How can a binder grip a row of mostly nonpolar side chains with charged groups lying right beside them? That is the problem posed by this site on a MerR family transcriptional regulator from Actinomycetes. Its helices display leucines and valines among aspartates, glutamates and arginines, and covering the former must be weighed against stripping water from the latter.

Target sequence: MTTVYALAVPARLSLDRFARQANLHPVMVRRYVALGLLDCSRDAAGELWFSPAAVRRVARVQRLHTDLSLNYTAIGLVMDLLDRVDELESALRRSQARGHEPADPEVPGSAA

Starting binder, a 79-residue minibinder: MSREREERRELARAILETMEDLRRRLIRLYEEQQRQREENGAEEARANIGFARLIRRIMERLDRIKERFIRLMEEEEEQ

Predicted structure:
Amino acid sequence: MTTVYALAVPARLSLDRFARQANLHPVMVRRYVALGLLDCSRDAAGELWFSPAAVRRVARVQRLHTDLSLNYTAIGLVMDLLDRVDELESALRRSQARGHEPADPEVPGSAA
Amino acid sequence: MSREREERRELARAILETMEDLRRRLIRLYEEQQRQREENGAEEARANIGFARLIRRIMERLDRIKERFIRLMEEEEEQ
Repeated sequence: MTTVYALAVPARLSLDRFARQANLHPVMVRRYVALGLLDCSRDAAGELWFSPAAVRRVARVQRLHTDLSLNYTAIGLVMDLLDRVDELESALRRSQARGHEPADPEVPGSAA
Repeated sequence: MSREREERRELARAILETMEDLRRRLIRLYEEQQRQREENGAEEARANIGFARLIRRIMERLDRIKERFIRLMEEEEEQ
């Protein structure tokens, strides 16, 4: 009886649903939040809500921890750096799109 | 120089400074991880190679961003 209610609640996941989608125990989800590795919002009742996009973020943390043997402090730094690089790439792409607005036709062949 | 070009020049400086700051933080992170792993022996060797590769890939992304940004700025100044 809840199909219409997505309009009243942002497309966000409860702790239990997020944990299932990320394949991570809810206790560890709370630990990632406490360590600053994972963002969430908190409602007035104190319940935690997660973006579906953060499922990929959890997978990245797990890879860094398991495959590269990084402690969670180092993982947090790597994740922050990757976020900053992603933001710069996006800003550059937006600036290129703005600079690629239809321009006057250029003279074909620079040697002409 | 127009007001728009001046604003863009200020933004470019801020972006380049941000990229250099990220580069320094990456190098510091790498050096700290190396110091910690010198005490753990061979089992950390594969993880250390993987970490060095990750750092190099991020640095390469920063280099490409810098080159593309400088090229974009040069093209717009010619117009």

All structures and binding effects here are computed estimates that only experiments could confirm. The binder meets the target with two helices. Each design is compared with the parent sequence, meaning the best so far, and all substitutions are in the binder.

## Design 1: positions 26 and 51

In p.Leu26Ile/p.Phe51Tyr, the original leucine on the first helix rests on target Leu81, and the phenylalanine on the second meets target Leu70. The design is far inferior by the score, and no reliable bound structure emerges. Branching near the backbone or an added hydroxyl could disturb nonpolar packing, but the pair does not separate these causes.

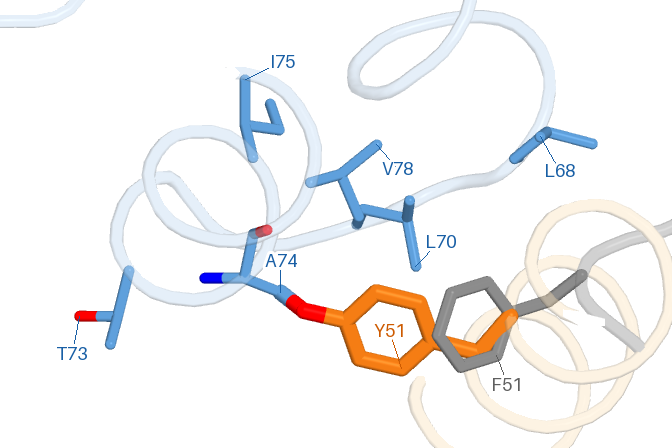
The p.Phe51Tyr site near target Leu68, Leu70 and Val78, with the old side chain gray, the new one orange and target residues blue. Dashes in these pictures mark polar contacts in a single prediction; some don't hold up in repeat predictions, and the text doesn't count them.

## Design 2: position 23

The substitution p.Arg23Val replaces a first-helix arginine that has no lasting contact with the target. Predicted binding is essentially unchanged, and the parent sequence stays. Valine makes no steady contact either, which probably explains the indifference, although binder Arg8 loses its hydrogen bond to target Ser95.

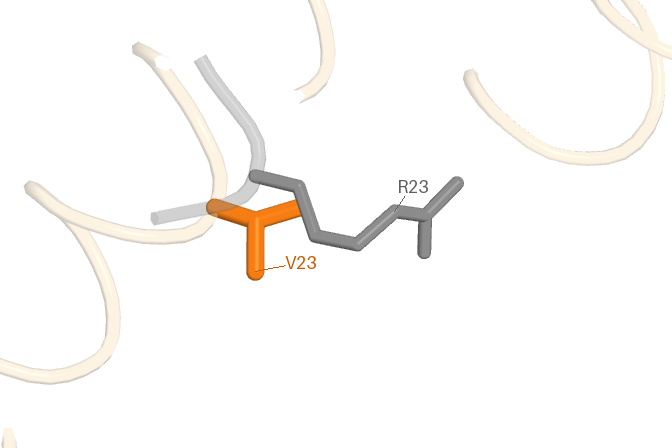
The p.Arg23Val site, with no target residue near enough to draw.

## Design 3: positions 44 and 58

Next comes p.Glu44Ala/p.Ile58Lys. The loop glutamate only grazes target Ser69, while the second-helix isoleucine lies against target Leu82. This design is predicted to bind much worse, and its placement on the target is uncertain. Burying lysine's charge against a leucine is the likelier cause, though the loop change may contribute.

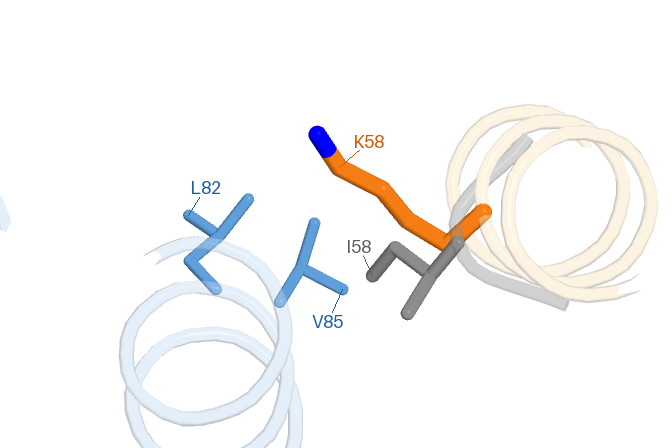
The p.Ile58Lys site beside target Leu82 and Val85.

## Design 4: positions 33 and 37

With p.Gln33Ile/p.Arg37Leu, two polar first-helix residues become nonpolar. The glutamine touches target Leu70, and the arginine hydrogen-bonds to the backbone of target Leu68. By the score, the result is greatly inferior, with no dependable docking arrangement. Leucine's side chain cannot donate a hydrogen bond, so a positioning contact may be lost, or isoleucine may fit poorly.

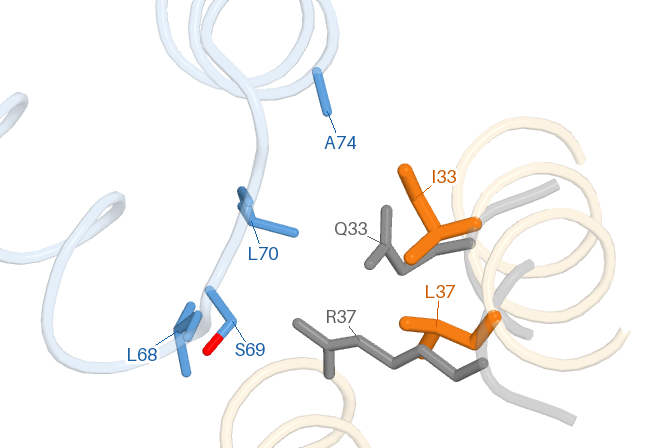
The p.Gln33Ile/p.Arg37Leu sites near target Leu68, Ser69, Leu70 and Ala74.

## Design 5: positions 15 and 50

The pair p.Ile15Glu/p.Gly50Leu alters both helices. The isoleucine contacts target Leu88, and the glycine scarcely reaches target Leu68. The design is predicted to bind better and becomes the parent sequence.

Binder Leu50 now packs against target Leu68, and binder Glu15 keeps the contact with target Leu88, presumably through its methylene groups. Binder Arg8 loses its bond to target Ser95. Leucine plausibly fills a gap and supports the helix better than glycine, but either substitution could supply the gain.

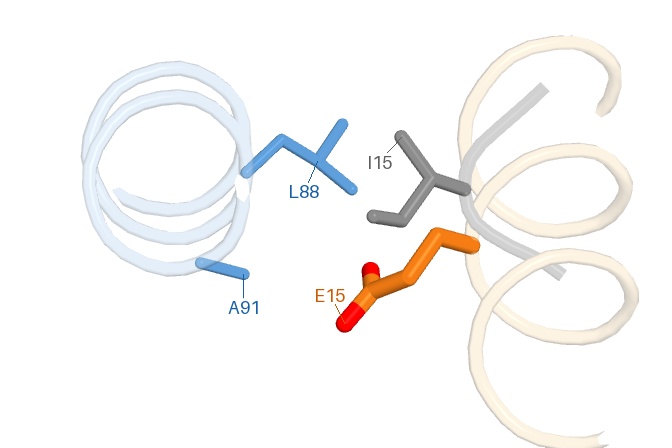
The p.Ile15Glu site beside target Leu88 and Ala91.

## Design 6: positions 10 and 12

In p.Glu10Arg/p.Ala12Leu, neither original residue, both early in the first helix, has a steady target contact. This design is superior by the score, so both substitutions are carried forward. Binder Arg10 still has no regular partner, and binder Leu12 just brushes target Ser95. Binder Arg25 no longer sits close to the like charge of target Arg84, which may help, but the contacts explain little.

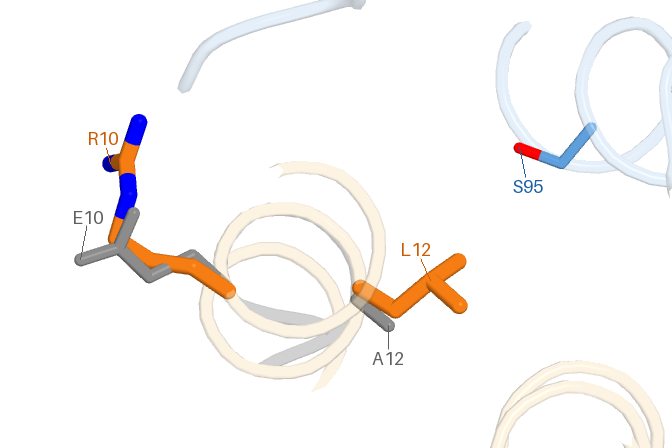
The p.Glu10Arg/p.Ala12Leu sites near target Ser95, with the old binder laid onto the new pose.

## Design 7: position 51

Here p.Phe51Tyr is made alone, at a ring that now touches both Leu68 and Leu70 of the target. It is predicted to bind far worse. Tyrosine keeps both contacts, while binder Arg68 comes near the like charge of target Arg93. The snug, nonpolar surroundings probably accommodate the extra hydroxyl poorly, and this substitution could be enough to account for Design 1.

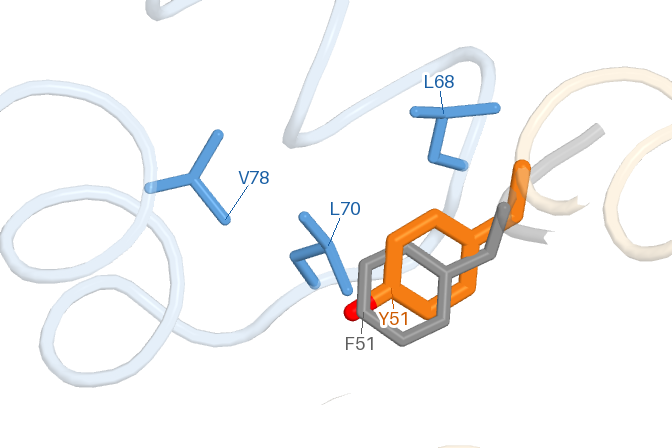
The p.Phe51Tyr site among target Leu68, Leu70 and Val78.

## Design 8: positions 19 and 22

The substitutions p.Met19Lys/p.Leu22Ser fall midway along the first helix, where methionine covers target Leu88 and leucine meets target Leu81 and Arg84. The score marks this design as far inferior, and the model finds no convincing binding mode. A charge and a small hydroxyl-bearing side chain together probably break up the nonpolar face.

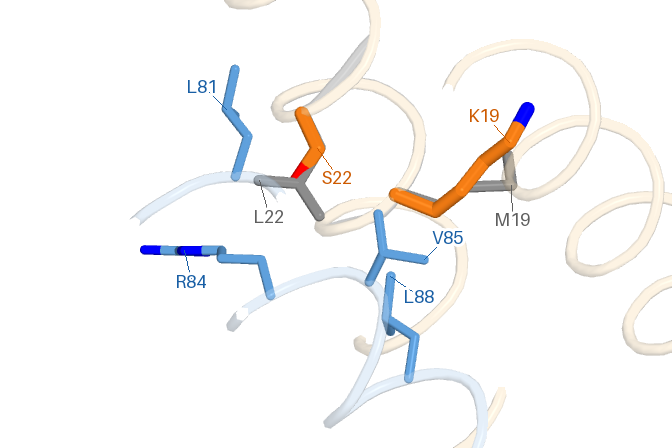
The p.Met19Lys/p.Leu22Ser sites facing target Leu81, Arg84, Val85 and Leu88.

## Design 9: positions 61 and 69

On the second helix, p.Arg61His/p.Phe69Val replaces an arginine that lies on target Val85 and forms salt bridges with target Asp86 and Glu89, and a phenylalanine that rests on target Leu92. Much worse binding is predicted. Histidine touches target Val85 and Glu89 but makes neither salt bridge, as expected of a shorter, mostly neutral side chain. Valine still reaches target Leu92 with less surface to offer, so both changes may cost something.

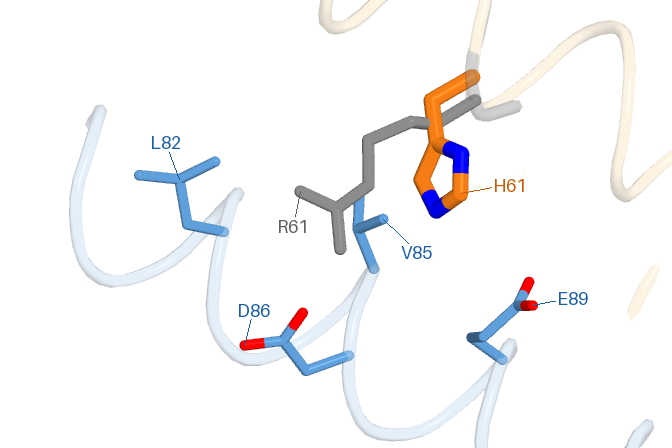
The p.Arg61His site near target Val85, Asp86 and Glu89.

## Design 10: positions 19 and 51

In p.Met19Tyr/p.Phe51Leu, the methionine starts against target Leu88 and the phenylalanine against target Leu68 and Leu70. The design proves far inferior by the score. Tyrosine hardly meets target Leu88, and the new leucine retains only target Leu70. Packing thins at both places, suggesting that shape matters as well as hydrophobicity.

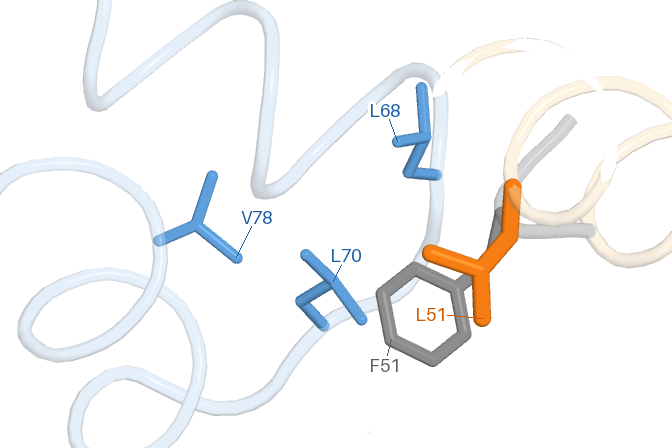
The p.Phe51Leu site near target Leu68, Leu70 and Val78.

## Design 11: positions 25 and 54

Aromatic rings enter both helices with p.Arg25Trp/p.Leu54Phe, replacing an arginine on target Leu81 and a leucine on target Leu68. The design is predicted to bind much worse.

Tryptophan reaches target Leu77, Asp80 and Leu81, and phenylalanine reaches target Leu64, Leu68, Val78 and Leu82. However, binder Leu29 loses target Ala74 and Leu77, and binder Leu50 loses target Leu68. The bulky rings seem to gain their contacts by propping neighboring residues away from the target.

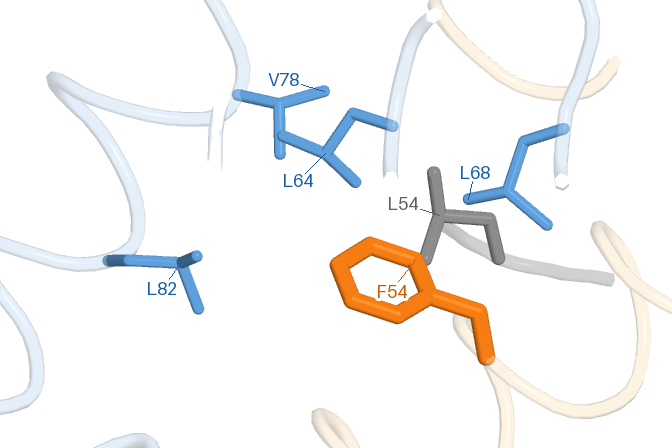
The p.Leu54Phe site among target Leu64, Leu68, Val78 and Leu82.

## Design 12: positions 26 and 58

The pair p.Leu26Met/p.Ile58Thr changes the residues resting on target Leu81 and Leu82, respectively. It is about level with the parent sequence by the score and is not adopted. Both contacts survive, though binder Arg25 again approaches target Arg84. Methionine is flexible, and threonine keeps isoleucine's branching without a charge, which may explain why this pair is tolerated when the one containing Lys58 is not.

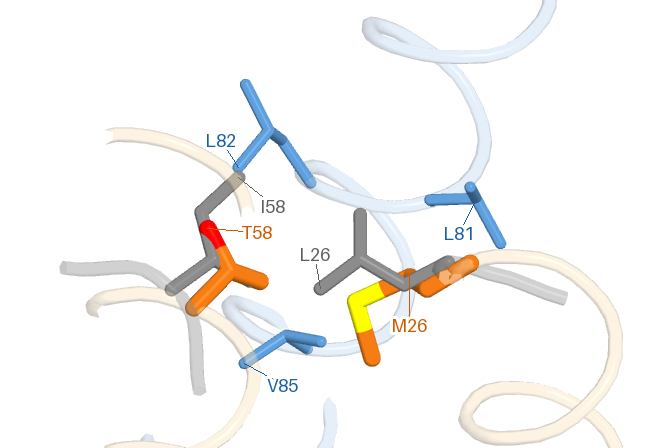
The p.Leu26Met/p.Ile58Thr sites beside target Leu81, Leu82 and Val85.

## Design 13: positions 47 and 68

In p.Ala47Ile/p.Arg68Lys, both on the second helix, the alanine sits against target Leu68 and the arginine against target Leu92. Predicted binding is far worse. Lysine keeps its partner, isoleucine adds target Ser69, and binder Arg8 bonds to the backbone of target Ser95. Yet binder Leu54 loses target Leu68, so the larger residue at 47 may act as a wedge, although lysine's role is not isolated.

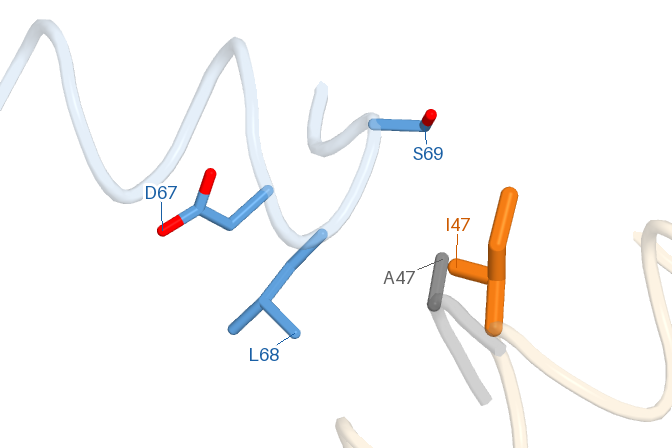
The p.Ala47Ile site beside target Asp67, Leu68 and Ser69.

## Design 14: position 68

The single substitution p.Arg68Gly removes the side chain lying on target Leu92. The design is superior by the score and becomes the parent sequence.

Glycine makes only slight contact with target Leu92, but binder Leu22 gains target Val85 and Leu88, even as binder Arg25 moves near target Arg84. Glycine usually destabilizes a helix. Here, removing a long, positive side chain may let the binder settle more closely elsewhere.

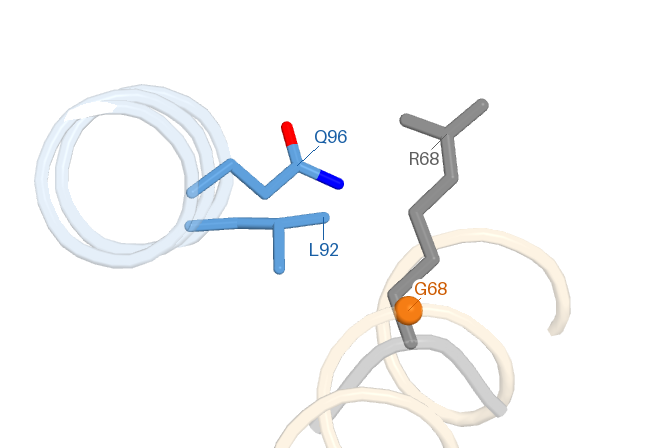
The p.Arg68Gly site near target Leu92 and Gln96.

## Design 15: positions 51 and 62

With p.Phe51Gln/p.Leu62Ile, the residues replaced are the ring on target Leu68 and Leu70 and a second-helix leucine on target Val85. This design is predicted to bind worse. The packing partners remain, and glutamine hydrogen-bonds to the backbone of target Leu68, while binder Arg37 loses its bond to that backbone. Trading one hydrogen bond for another probably fails to repay the loss of the ring, though isoleucine may share responsibility.

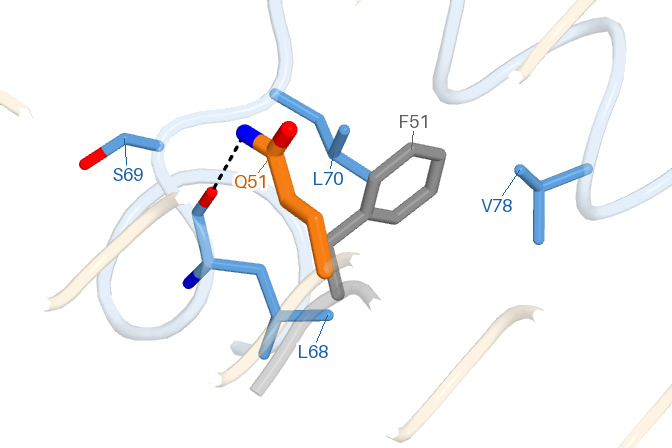
The p.Phe51Gln site near target Leu68, Ser69, Leu70 and Val78.

## Design 16: positions 18 and 44

In p.Thr18Gly/p.Glu44Arg, the first-helix threonine contacts target Leu88 and the loop glutamate skims target Ser69. The result is inferior by the score. Arginine makes the same faint contact, whereas glycine has no steady partner. Lost packing and a more flexible helix are plausible causes, but the charge reversal cannot be excluded.

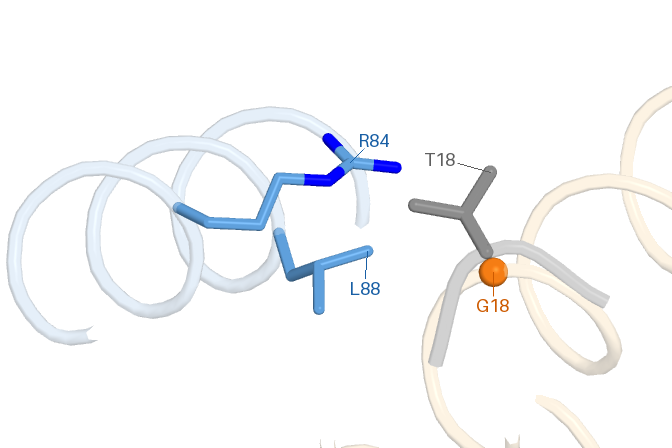
The p.Thr18Gly site near target Arg84 and Leu88.

## Design 17: positions 12 and 50

The pair p.Leu12Ala/p.Leu50Ala shortens two leucines introduced earlier, one brushing target Ser95 and the other pressed against target Leu68. Worse binding is predicted. Binder Ala12 has no steady contact, binder Ala50 only grazes target Asp67 and Leu68, and binder Phe51 loses target Leu68. This fits a role for Leu50 in holding that cluster together, without isolating it from Leu12.

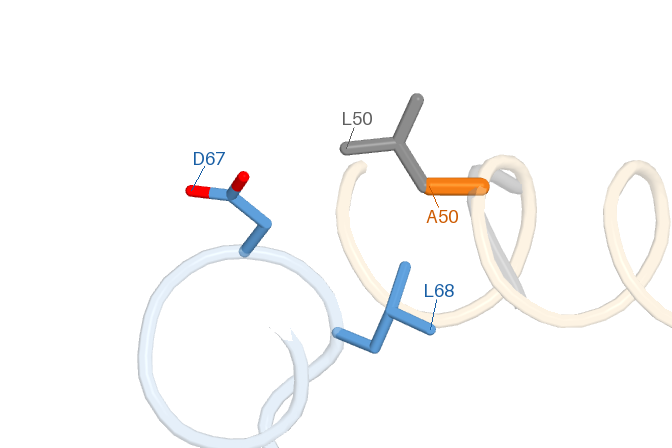
The p.Leu50Ala site beside target Asp67 and Leu68.

## What this target wants from a binder

The best overall is Design 14, carrying p.Glu10Arg/p.Ala12Leu/p.Ile15Glu/p.Gly50Leu/p.Arg68Gly. It is predicted to bind far better than the starting binder, and its interface is modelled with confidence.

Final sequence: MSREREERRRLLRAELETMEDLRRRLIRLYEEQQRQREENGAEEARANILFARLIRRIMERLDRIKEGFIRLMEEEEEQ

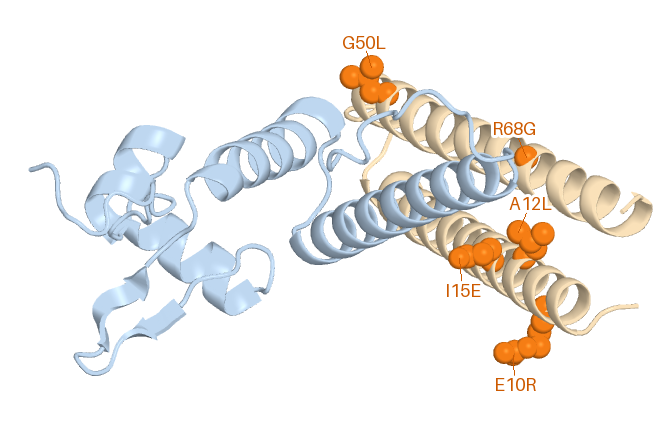
The final complex, with the target pale blue, the binder pale orange and side chains that differ from the start shown as orange spheres.

The predictions favor closely fitted nonpolar side chains along the target's leucines and valines. Around target Leu68 and Leu70, they favor a small binder Ala47, leucines at 50 and 54, and phenylalanine at 51. Further along, binder Thr18, Met19, Leu22 and Leu26 cover target Leu81, Val85 and Leu88, an uncharged branched residue at 58 meets target Leu82, and binder Phe69 covers target Leu92. Beside that last contact, glycine is preferred to arginine at binder position 68.

The favored polar contacts have definite partners: binder Arg37 with the backbone of target Leu68, and binder Arg61 with target Asp86 and Glu89. Much of this evidence comes from paired substitutions, so individual preferences remain tentative. The predictions argue against tyrosine at binder position 51, lysine in the nonpolar face, trimming the side chains that cover target Leu88, and added bulk that displaces neighboring contacts.